Designing a nanobody against a DUF4327 family protein

The target was a DUF4327 family protein from Cyanobacteriota, possibly a single domain of it: MNQQVIHPMVKLQRHVRSLVDSKIVKPNDSIWKIAFLYGDEWQFWKKELQEFEFSMQDPISELLAVEAWDEE

The starting nanobody, numbered sequentially along its chain, was: QVQLVESGGGLVQAGGSLRLSCAVSGRTFSLSTMGWFRQAPGKEREFVAGILKRSGETYVADSAKGRFTISRDNAKNSVYLQMDSLKPEDTALYYCAAVRPTRTGSGDGYDIYLYWGQGTQVTVSS

Here is the predicted structure of the unmutated complex.
């Protein structure tokens, strides 16, 4: 079976999904809460999110709803 | 153990200012991001502002940008929220929050502790 390379944003989605499942964040919390929890590590993800035109005010549920990260 | 104690809330007229303080005690060396969230009646708790421990970089939510300033005094283990040009929609219970990051290397999971204070009420009359 082939293993696929996972897009970096899929890794973020998985971690955020885990935070929701653990009830540390709620789907309607803004992405700001994720940035708060990640601290200094957020600088990498902030850059990636801005390239996909997310606003930090957007709810986490919109981040989690992305099914494909088509960056060419 | 970490304790967060907010102060500085109160009743103020629209256009006024308040300064919130958060005193942090206990094992503070393990904390990273500190900041403020708020919760208005009938709404979810929302992010207001945060400050990173190492870099000192600040983040402010769009609703508060240009009006609120977060700062810290590491010698006093305190975080401050200066709130200017207050509006009635800023009325909320304001919570100080701090993050204790995990020690990586334990495998698949993150063990993130998010500490909260008891909250301080800010009421802005029109």
């Amino acid at each position: 079976m082939n293993q696929q390379v996972i897009h970096p944003m899929v890794k973020l989605q998985r971690h955020v999904r885990s935070l929701v499942d653990s009830k540390i964040v709620k789907p309607n919390d803004s992405i700001w809460k994720i940035a708060f929890l990640y601290g200094d590590e957020w600088q990498f993800w902030k850059k990636e999110l801005q390239e996909f035109e997310f606003s930090m005010q957007d709810p986490i549920s919109e981040l989690l709803a992305v099914e494909a990260w088509d960056e060419e | 153990q970490v304790q967060l104690v907010e102060s500085g809330g109160g009743l103020v007229q629209a256009g006024g200012s308040l300064r919130l303080s958060c005193a942090v005690s206990g094992r503070t060396f393990s904390l990273s991001t500190m900041g403020w969230f708020r919760q208005a009646p009938g709404k979810e708790r929302e992010f207001v502002a945060g400050i990173l421990k190492r870099s000192g970089e600040t983040y402010v939510a769009d609703s508060a940008k240009g009006r609120f300033t977060i700062s810290r005094d590491n010698a006093k283990n305190s975080v401050y929220l200066q709130m200017d040009s207050l509006k009635p929609e800023d009325t909320a219970l304001y919570y100080c929050a701090a993050v204790r990051p995990t020690r990586t290397g334990s495998g698949d999971g993150y063990d993130i502790y998010l500490y909260w204070g008891q909250g301080t009420q800010v009421t802005v009359s029109s």

All structures and binding outcomes here were computed, with no affinity measurements behind them.

The first mutant, p.Thr33Ile with p.Gly35Ile, was expected to bind more weakly than the starting design, the initial baseline. In CDR1, Thr33 had rested against target Phe36 and hydrogen-bonded to its backbone, while Gly35 grazed that residue. The mutant could not be placed reliably, perhaps because two isoleucines crowded the ring.

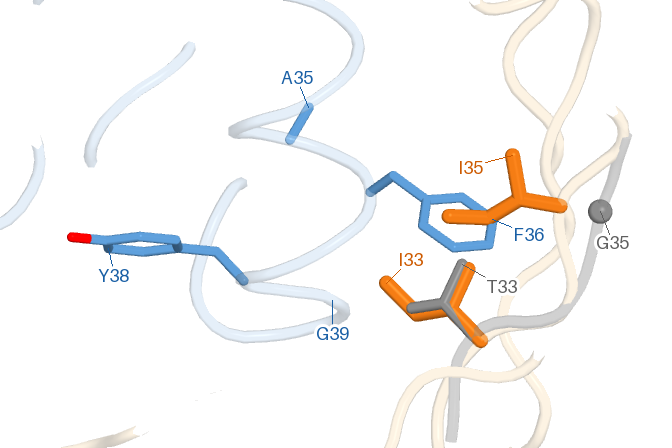
p.Thr33Ile and p.Gly35Ile overlaid on the baseline pose near target Phe36, with old side chains gray, new ones orange and target residues blue. The close-ups each come from a single predicted structure, whose polar contacts are dashed; the text goes by what most predictions agree on, which may be fewer bonds.

Combining p.Thr33Tyr with p.Val99Met was expected to reduce affinity. Val99 in CDR3 had lain against target Phe36 and Leu37. No dependable pose emerged, and enlarging two neighbors of Phe36 may have overfilled the space.

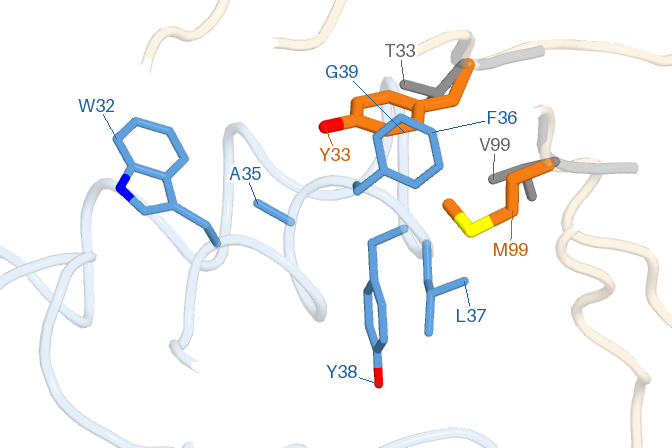
p.Thr33Tyr and p.Val99Met overlaid on the baseline pose near target Phe36 and Leu37.

A weaker binder was predicted for p.Gly35Tyr with p.Val99Pro. Tyrosine added bulk beside target Phe36, and proline constrained the backbone where valine had met Phe36 and Leu37. Either could have explained the uncertain binding mode.

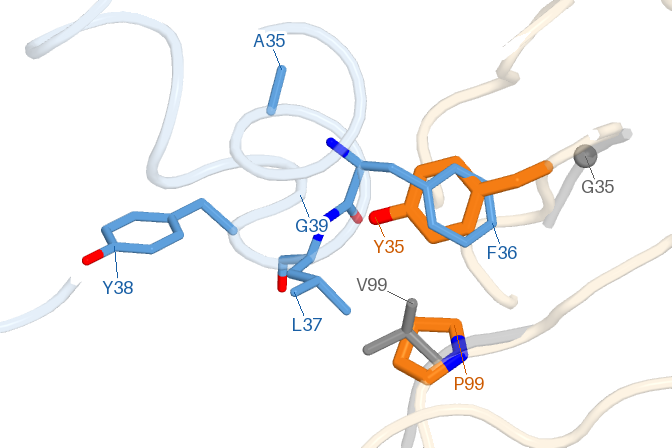
p.Gly35Tyr and p.Val99Pro overlaid on the baseline pose near target Phe36 and Leu37.

The pair p.Glu57Lys and p.Ala98Val was expected to lower affinity. Glu57 in CDR2 had hydrogen-bonded to target Gln43, and Ala98 in CDR3 had only brushed Phe36. Without a trustworthy pose, the effects of charge reversal and added bulk could not be separated.

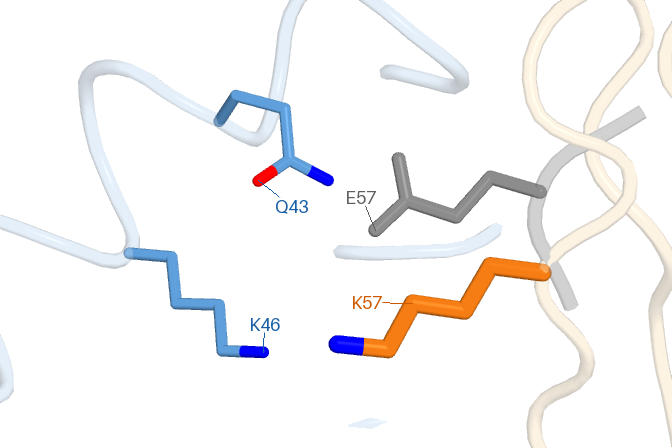
p.Glu57Lys with target Gln43 and Lys46.

With p.Tyr59Glu and p.Val99Thr, the nanobody was expected to be a weaker binder. Tyr59 in CDR2 had lain against target Trp32, and Val99 against Phe36 and Leu37. The mutant found no convincing pose, plausibly because polar side chains suited this hydrophobic surface poorly.

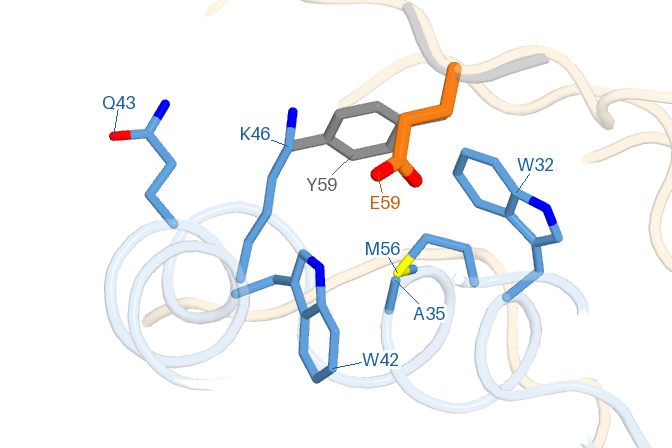
p.Tyr59Glu overlaid on the baseline pose near target Trp32, Trp42 and Gln43.

The mutations p.Met34Ala and p.Thr58Ile were expected to enhance affinity, and this mutant became the baseline. Position 34 in CDR1 only skimmed target Phe36 before and after, and position 58 in CDR2 had no lasting target contact in either form. These contacts did not explain the gain.

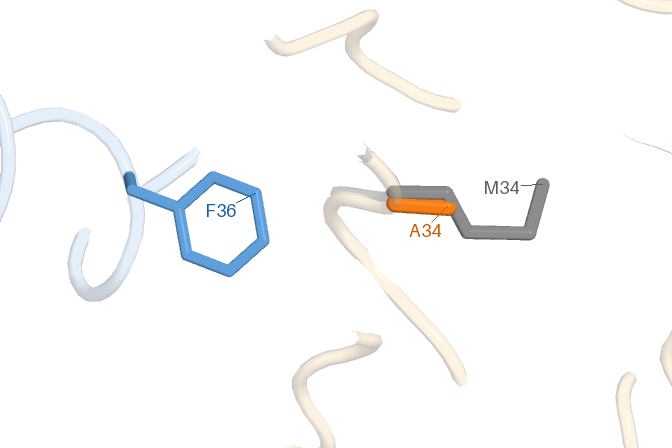
p.Met34Ala with target Phe36.

Pairing p.Thr33Met with p.Glu57Arg was expected to reduce affinity sharply. In the baseline, Thr33 bonded to the backbone of target Phe36, while Glu57 bonded to Gln43 and formed a salt bridge with Lys46. Both polar side chains were replaced at once, and no reliable pose remained.

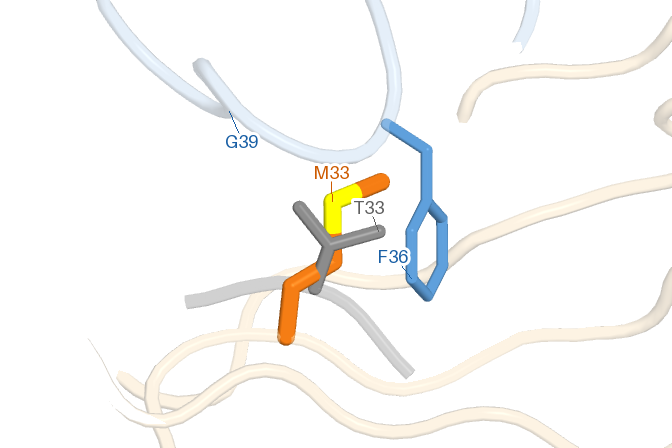
p.Thr33Met with target Phe36 and Gly39.

The mutant carrying p.Thr33Met and p.Tyr113Lys was expected to be a weaker binder. Met33 lay against target Phe36 and Gly39 but gave up threonine's hydrogen bond, and the binder's Ser55 lost its bonds to target Asp40. Position 113 in CDR3 made no persistent contact either way. The lost bonds may have outweighed the added packing.

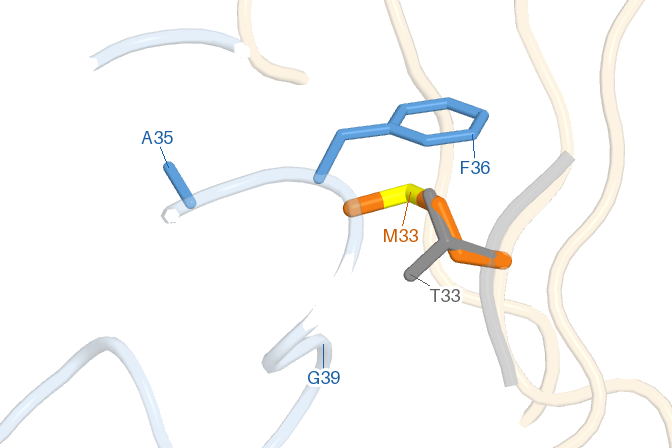
p.Thr33Met with target Ala35, Phe36 and Gly39.

For p.Thr33Met with p.Pro101Asn, the prediction was enhanced affinity, and both were carried forward. Met33 again met target Phe36 and Gly39, and Ser55 again lost Asp40. In CDR3, however, Asn101 hydrogen-bonded to the backbone of target Leu37 and Tyr38, where proline had made no stable contact. The binder's Arg103 gained a salt bridge to target Glu41, and its Tyr110 gained packing against Tyr38 and Glu41. Comparison with the other Met33 mutants suggested that asparagine helped seat the loop.

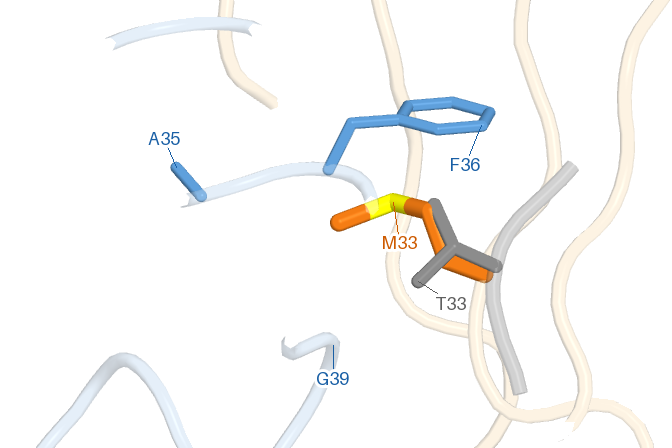
p.Thr33Met beside target Ala35, Phe36 and Gly39.

Affinity was expected to fall with p.Glu57Thr and p.Tyr110His. Thr57 kept neither of glutamate's links to target Gln43 and Lys46. His110 hydrogen-bonded to target Glu41 but lacked tyrosine's packing against His15, Tyr38 and Glu41. One new bond apparently did not repay these losses.

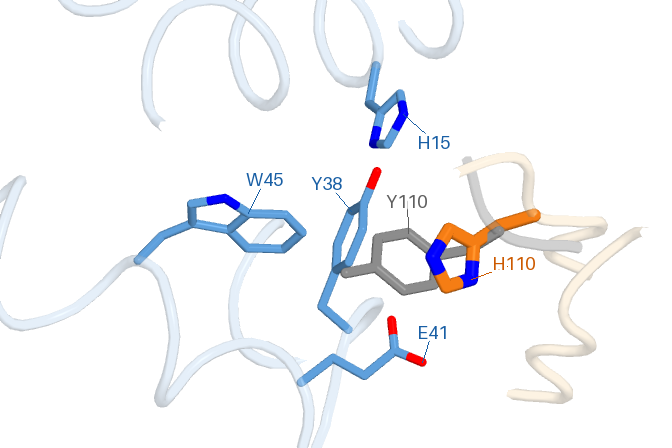
p.Tyr110His with target His15, Tyr38 and Glu41.

A much weaker binder was expected from p.Tyr59His with p.Ala97Tyr. Tyr59 had packed against target Trp32 and Trp42 and bonded to Gln43, while Ala97 in CDR3 sat against Phe36. The pose became uncertain, perhaps because one ring was too small and the other had no room.

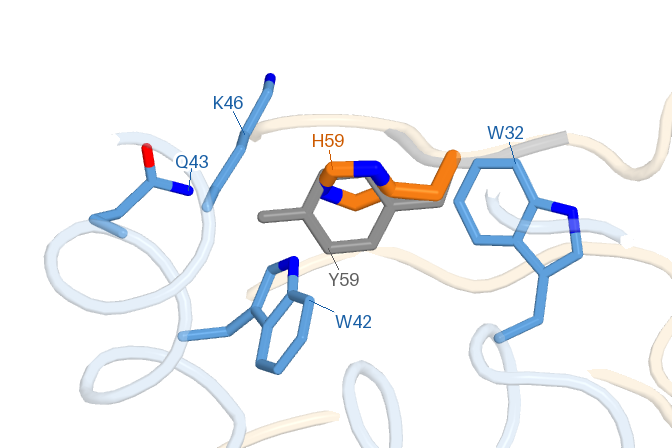
p.Tyr59His overlaid on the baseline pose near target Trp32, Trp42 and Gln43.

Together, p.Tyr110Arg and p.Ile112Leu were expected to reduce affinity greatly. Arg110 held none of tyrosine's contacts with target His15, Tyr38 and Glu41, despite a charge complementary to Glu41. Leu112 kept target Leu37 but lost Leu19, and the binder's Asn101 lost its bond to Leu37. Side-chain shape seemed to matter along this stretch of CDR3.

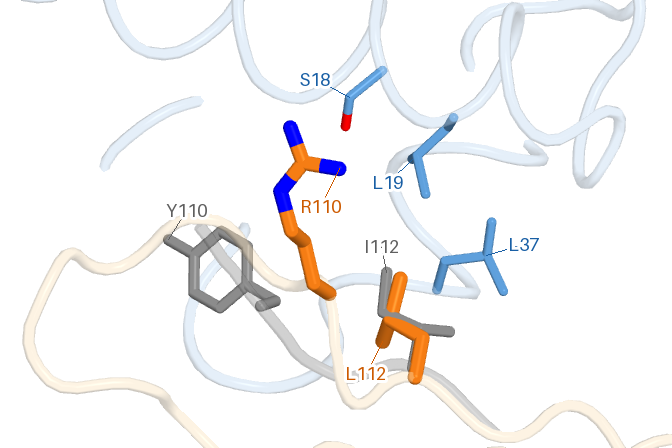
p.Tyr110Arg and p.Ile112Leu near target Leu19 and Leu37, with the old binder overlaid on the new pose.

The combination of p.Gly50Ala and p.Asn101Asp was expected to bind far more weakly, and it had no credible pose. Gly50 in CDR2 had just reached target Phe36, so a methyl group may have intruded. Aspartate lacked the side-chain hydrogen-bond donor that Asn101 could offer the backbone of target Leu37 and Tyr38.

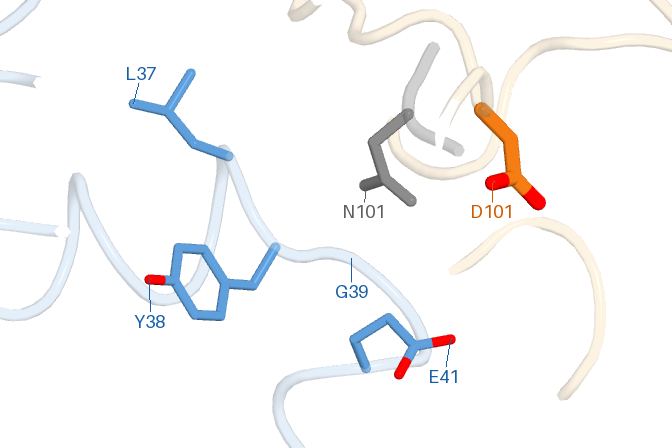
p.Asn101Asp overlaid on the baseline pose near target Leu37, Tyr38 and Glu41.

Introducing p.Glu57Ile and p.Asn101Arg was expected to cut affinity substantially. Ile57 merely grazed target Gln43, without glutamate's bonds to Gln43 and Lys46. Arg101 kept the backbone bond to target Leu37, lost that to Tyr38 and formed a salt bridge with Glu41. Meanwhile, the binder's Arg103 lost Glu41, and its Tyr110 lost His15 and Tyr38, suggesting that the longer side chain displaced its neighbors.

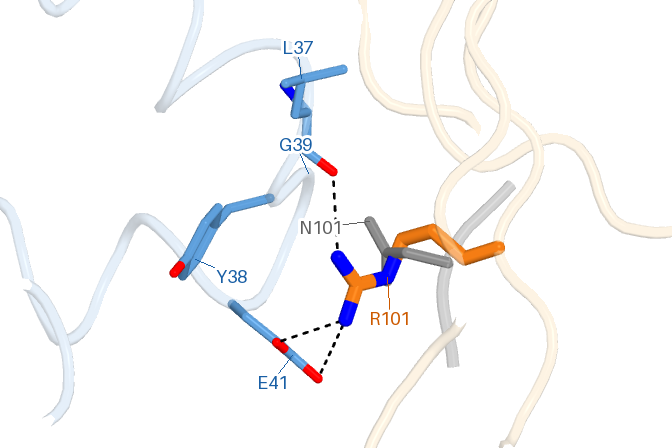
p.Asn101Arg with target Leu37, Tyr38 and Glu41.

The mutant with p.Asp108Val and p.Leu114Tyr was expected to be a far weaker binder. In CDR3, Asp108 had lightly touched target Lys11 and His15, while Leu114 nestled against Phe36 and Leu37. No pose could be trusted, possibly because tyrosine fitted the leucine's space badly.

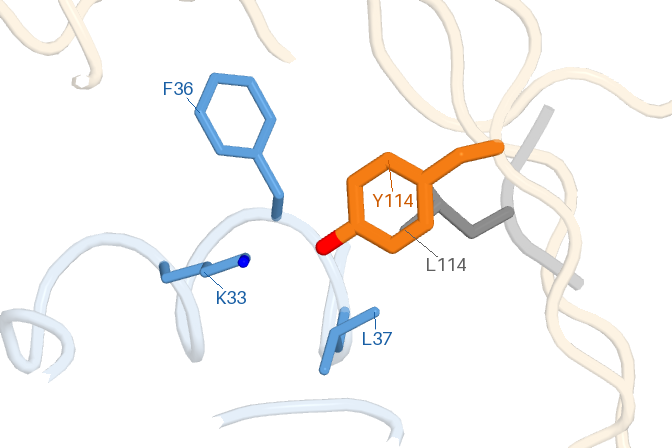
p.Leu114Tyr with target Lys33, Phe36 and Leu37.

A stronger binder was predicted for p.Leu52Ser with p.Glu57Arg, which became the baseline. In CDR2, Ser52 traded leucine's packing against target Gly39 and Asp40 for a hydrogen bond to Asp40. Arg57 lay against target Gln43, without glutamate's polar links. The binder's Ser55 regained Asp40, and its Ala61 met target Trp32. Since Arg57 had also appeared in a much weaker mutant, a hydroxyl suited to the Asp40 carboxylate was a plausible, though unisolated, explanation.

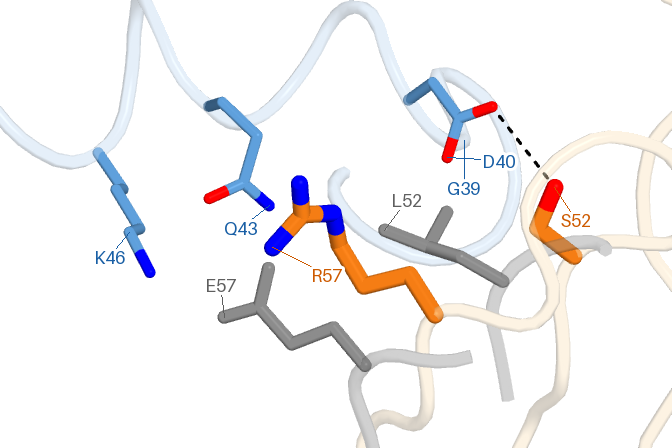
p.Leu52Ser and p.Glu57Arg with target Gly39, Asp40, Gln43 and Lys46.

The pair p.Lys53Leu and p.Arg57Leu was expected to enhance affinity, and both mutations were kept. Position 53 in CDR2 had no sustained target contact before or after, and Leu57 rested against target Gln43 as arginine had. The contacts offered no clear reason, although removing positive charge near target Lys46 may have helped.

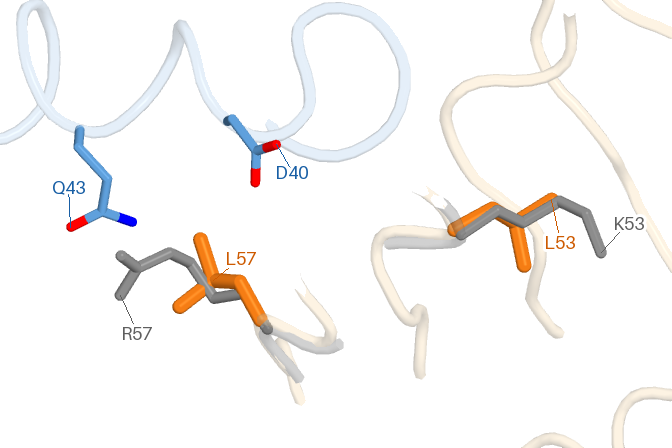
p.Lys53Leu and p.Arg57Leu with target Asp40 and Gln43.

A large loss of affinity was expected from p.Gly35Pro with p.Tyr110Ile. Gly35 had sat at the edge of target Phe36, while Tyr110 packed against His15 and Glu41 and hydrogen-bonded to the latter. Proline may have distorted the backbone, and isoleucine offered neither ring nor hydroxyl. The binding mode was unresolved.

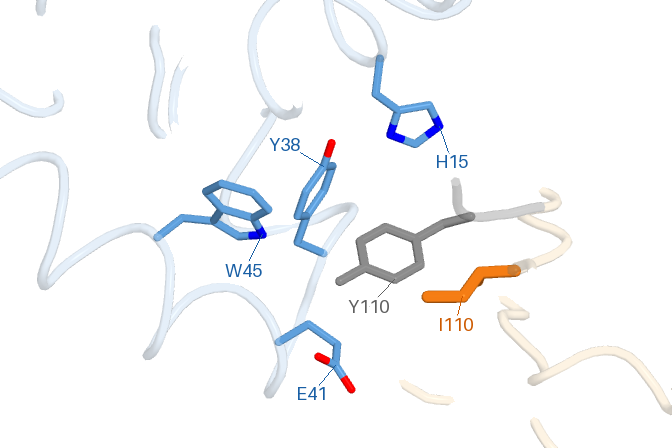
p.Tyr110Ile overlaid on the baseline pose near target His15, Tyr38 and Glu41.

With p.Met33Ile and p.Ser55Ala, the nanobody was expected to be a much weaker binder. Ile33 kept target Phe36 but no longer reached Gly39. Ala55, lacking a hydroxyl, lost the hydrogen bond to target Asp40, and the binder's Tyr59 lost contact with target Ala35. Either mutation could have loosened this region.

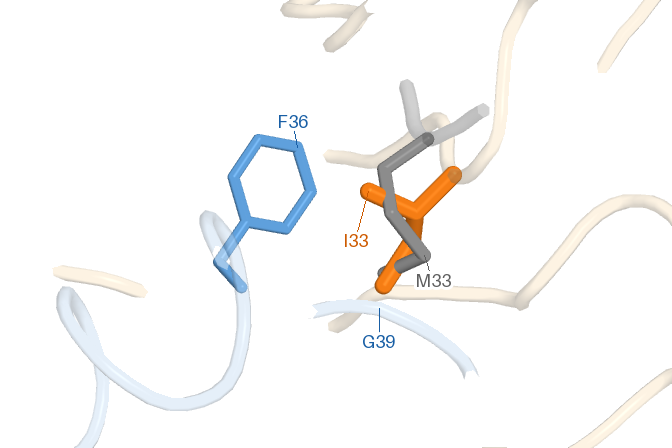
p.Met33Ile with target Phe36 and Gly39.

The best design overall carried p.Thr33Met, p.Met34Ala, p.Leu52Ser, p.Lys53Leu, p.Glu57Leu, p.Thr58Ile and p.Pro101Asn. It had a confidently modelled interface and was expected to be a far stronger binder than the starting nanobody.

Its sequence was: QVQLVESGGGLVQAGGSLRLSCAVSGRTFSLSMAGWFRQAPGKEREFVAGISLRSGLIYVADSAKGRFTISRDNAKNSVYLQMDSLKPEDTALYYCAAVRNTRTGSGDGYDIYLYWGQGTQVTVSS

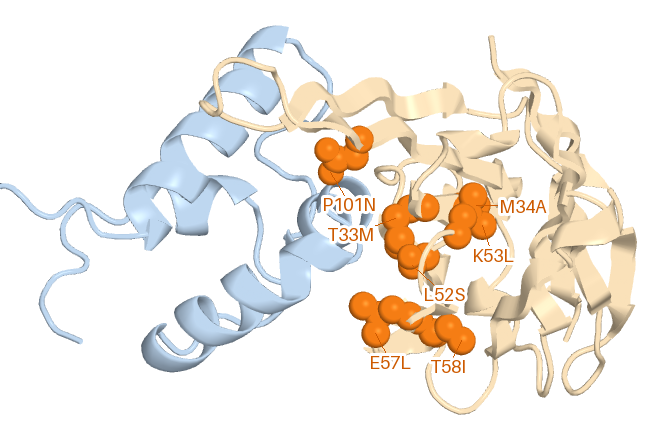
The final complex, with the target pale blue, the binder pale orange and side chains that differ from the start as orange spheres.

The predictions favored a close hydrophobic fit around the target's helical Trp32, Phe36 and Leu37. The binder's Met33, Ala97, Val99 and framework Phe37 and Phe47 surrounded target Phe36, while its Val99, Ile112 and Leu114 covered Leu37. Target Trp32 was met by the binder's Phe47, Tyr59 and Ala61.

Around this core, the predictions favored well-placed polar groups on the binder: serines at 52 and 55 for target Asp40, asparagine at 101 for the Leu37 backbone, and framework Glu44 for Lys26. Tyrosines at binder positions 59 and 110 combined packing with hydrogen bonds, to target Gly39 and Gln43 and to Glu41 respectively. Leucine served at binder position 57, so a salt bridge to target Lys46 appeared dispensable.

The changes to avoid, judging by the predictions, were enlarging the binder's Gly35, Gly50, Ala97 or Leu114, replacing its Val99, Tyr59 or Tyr110, and putting a charge at 101. Because every mutant carried two mutations, these preferences remained inferences from pairs.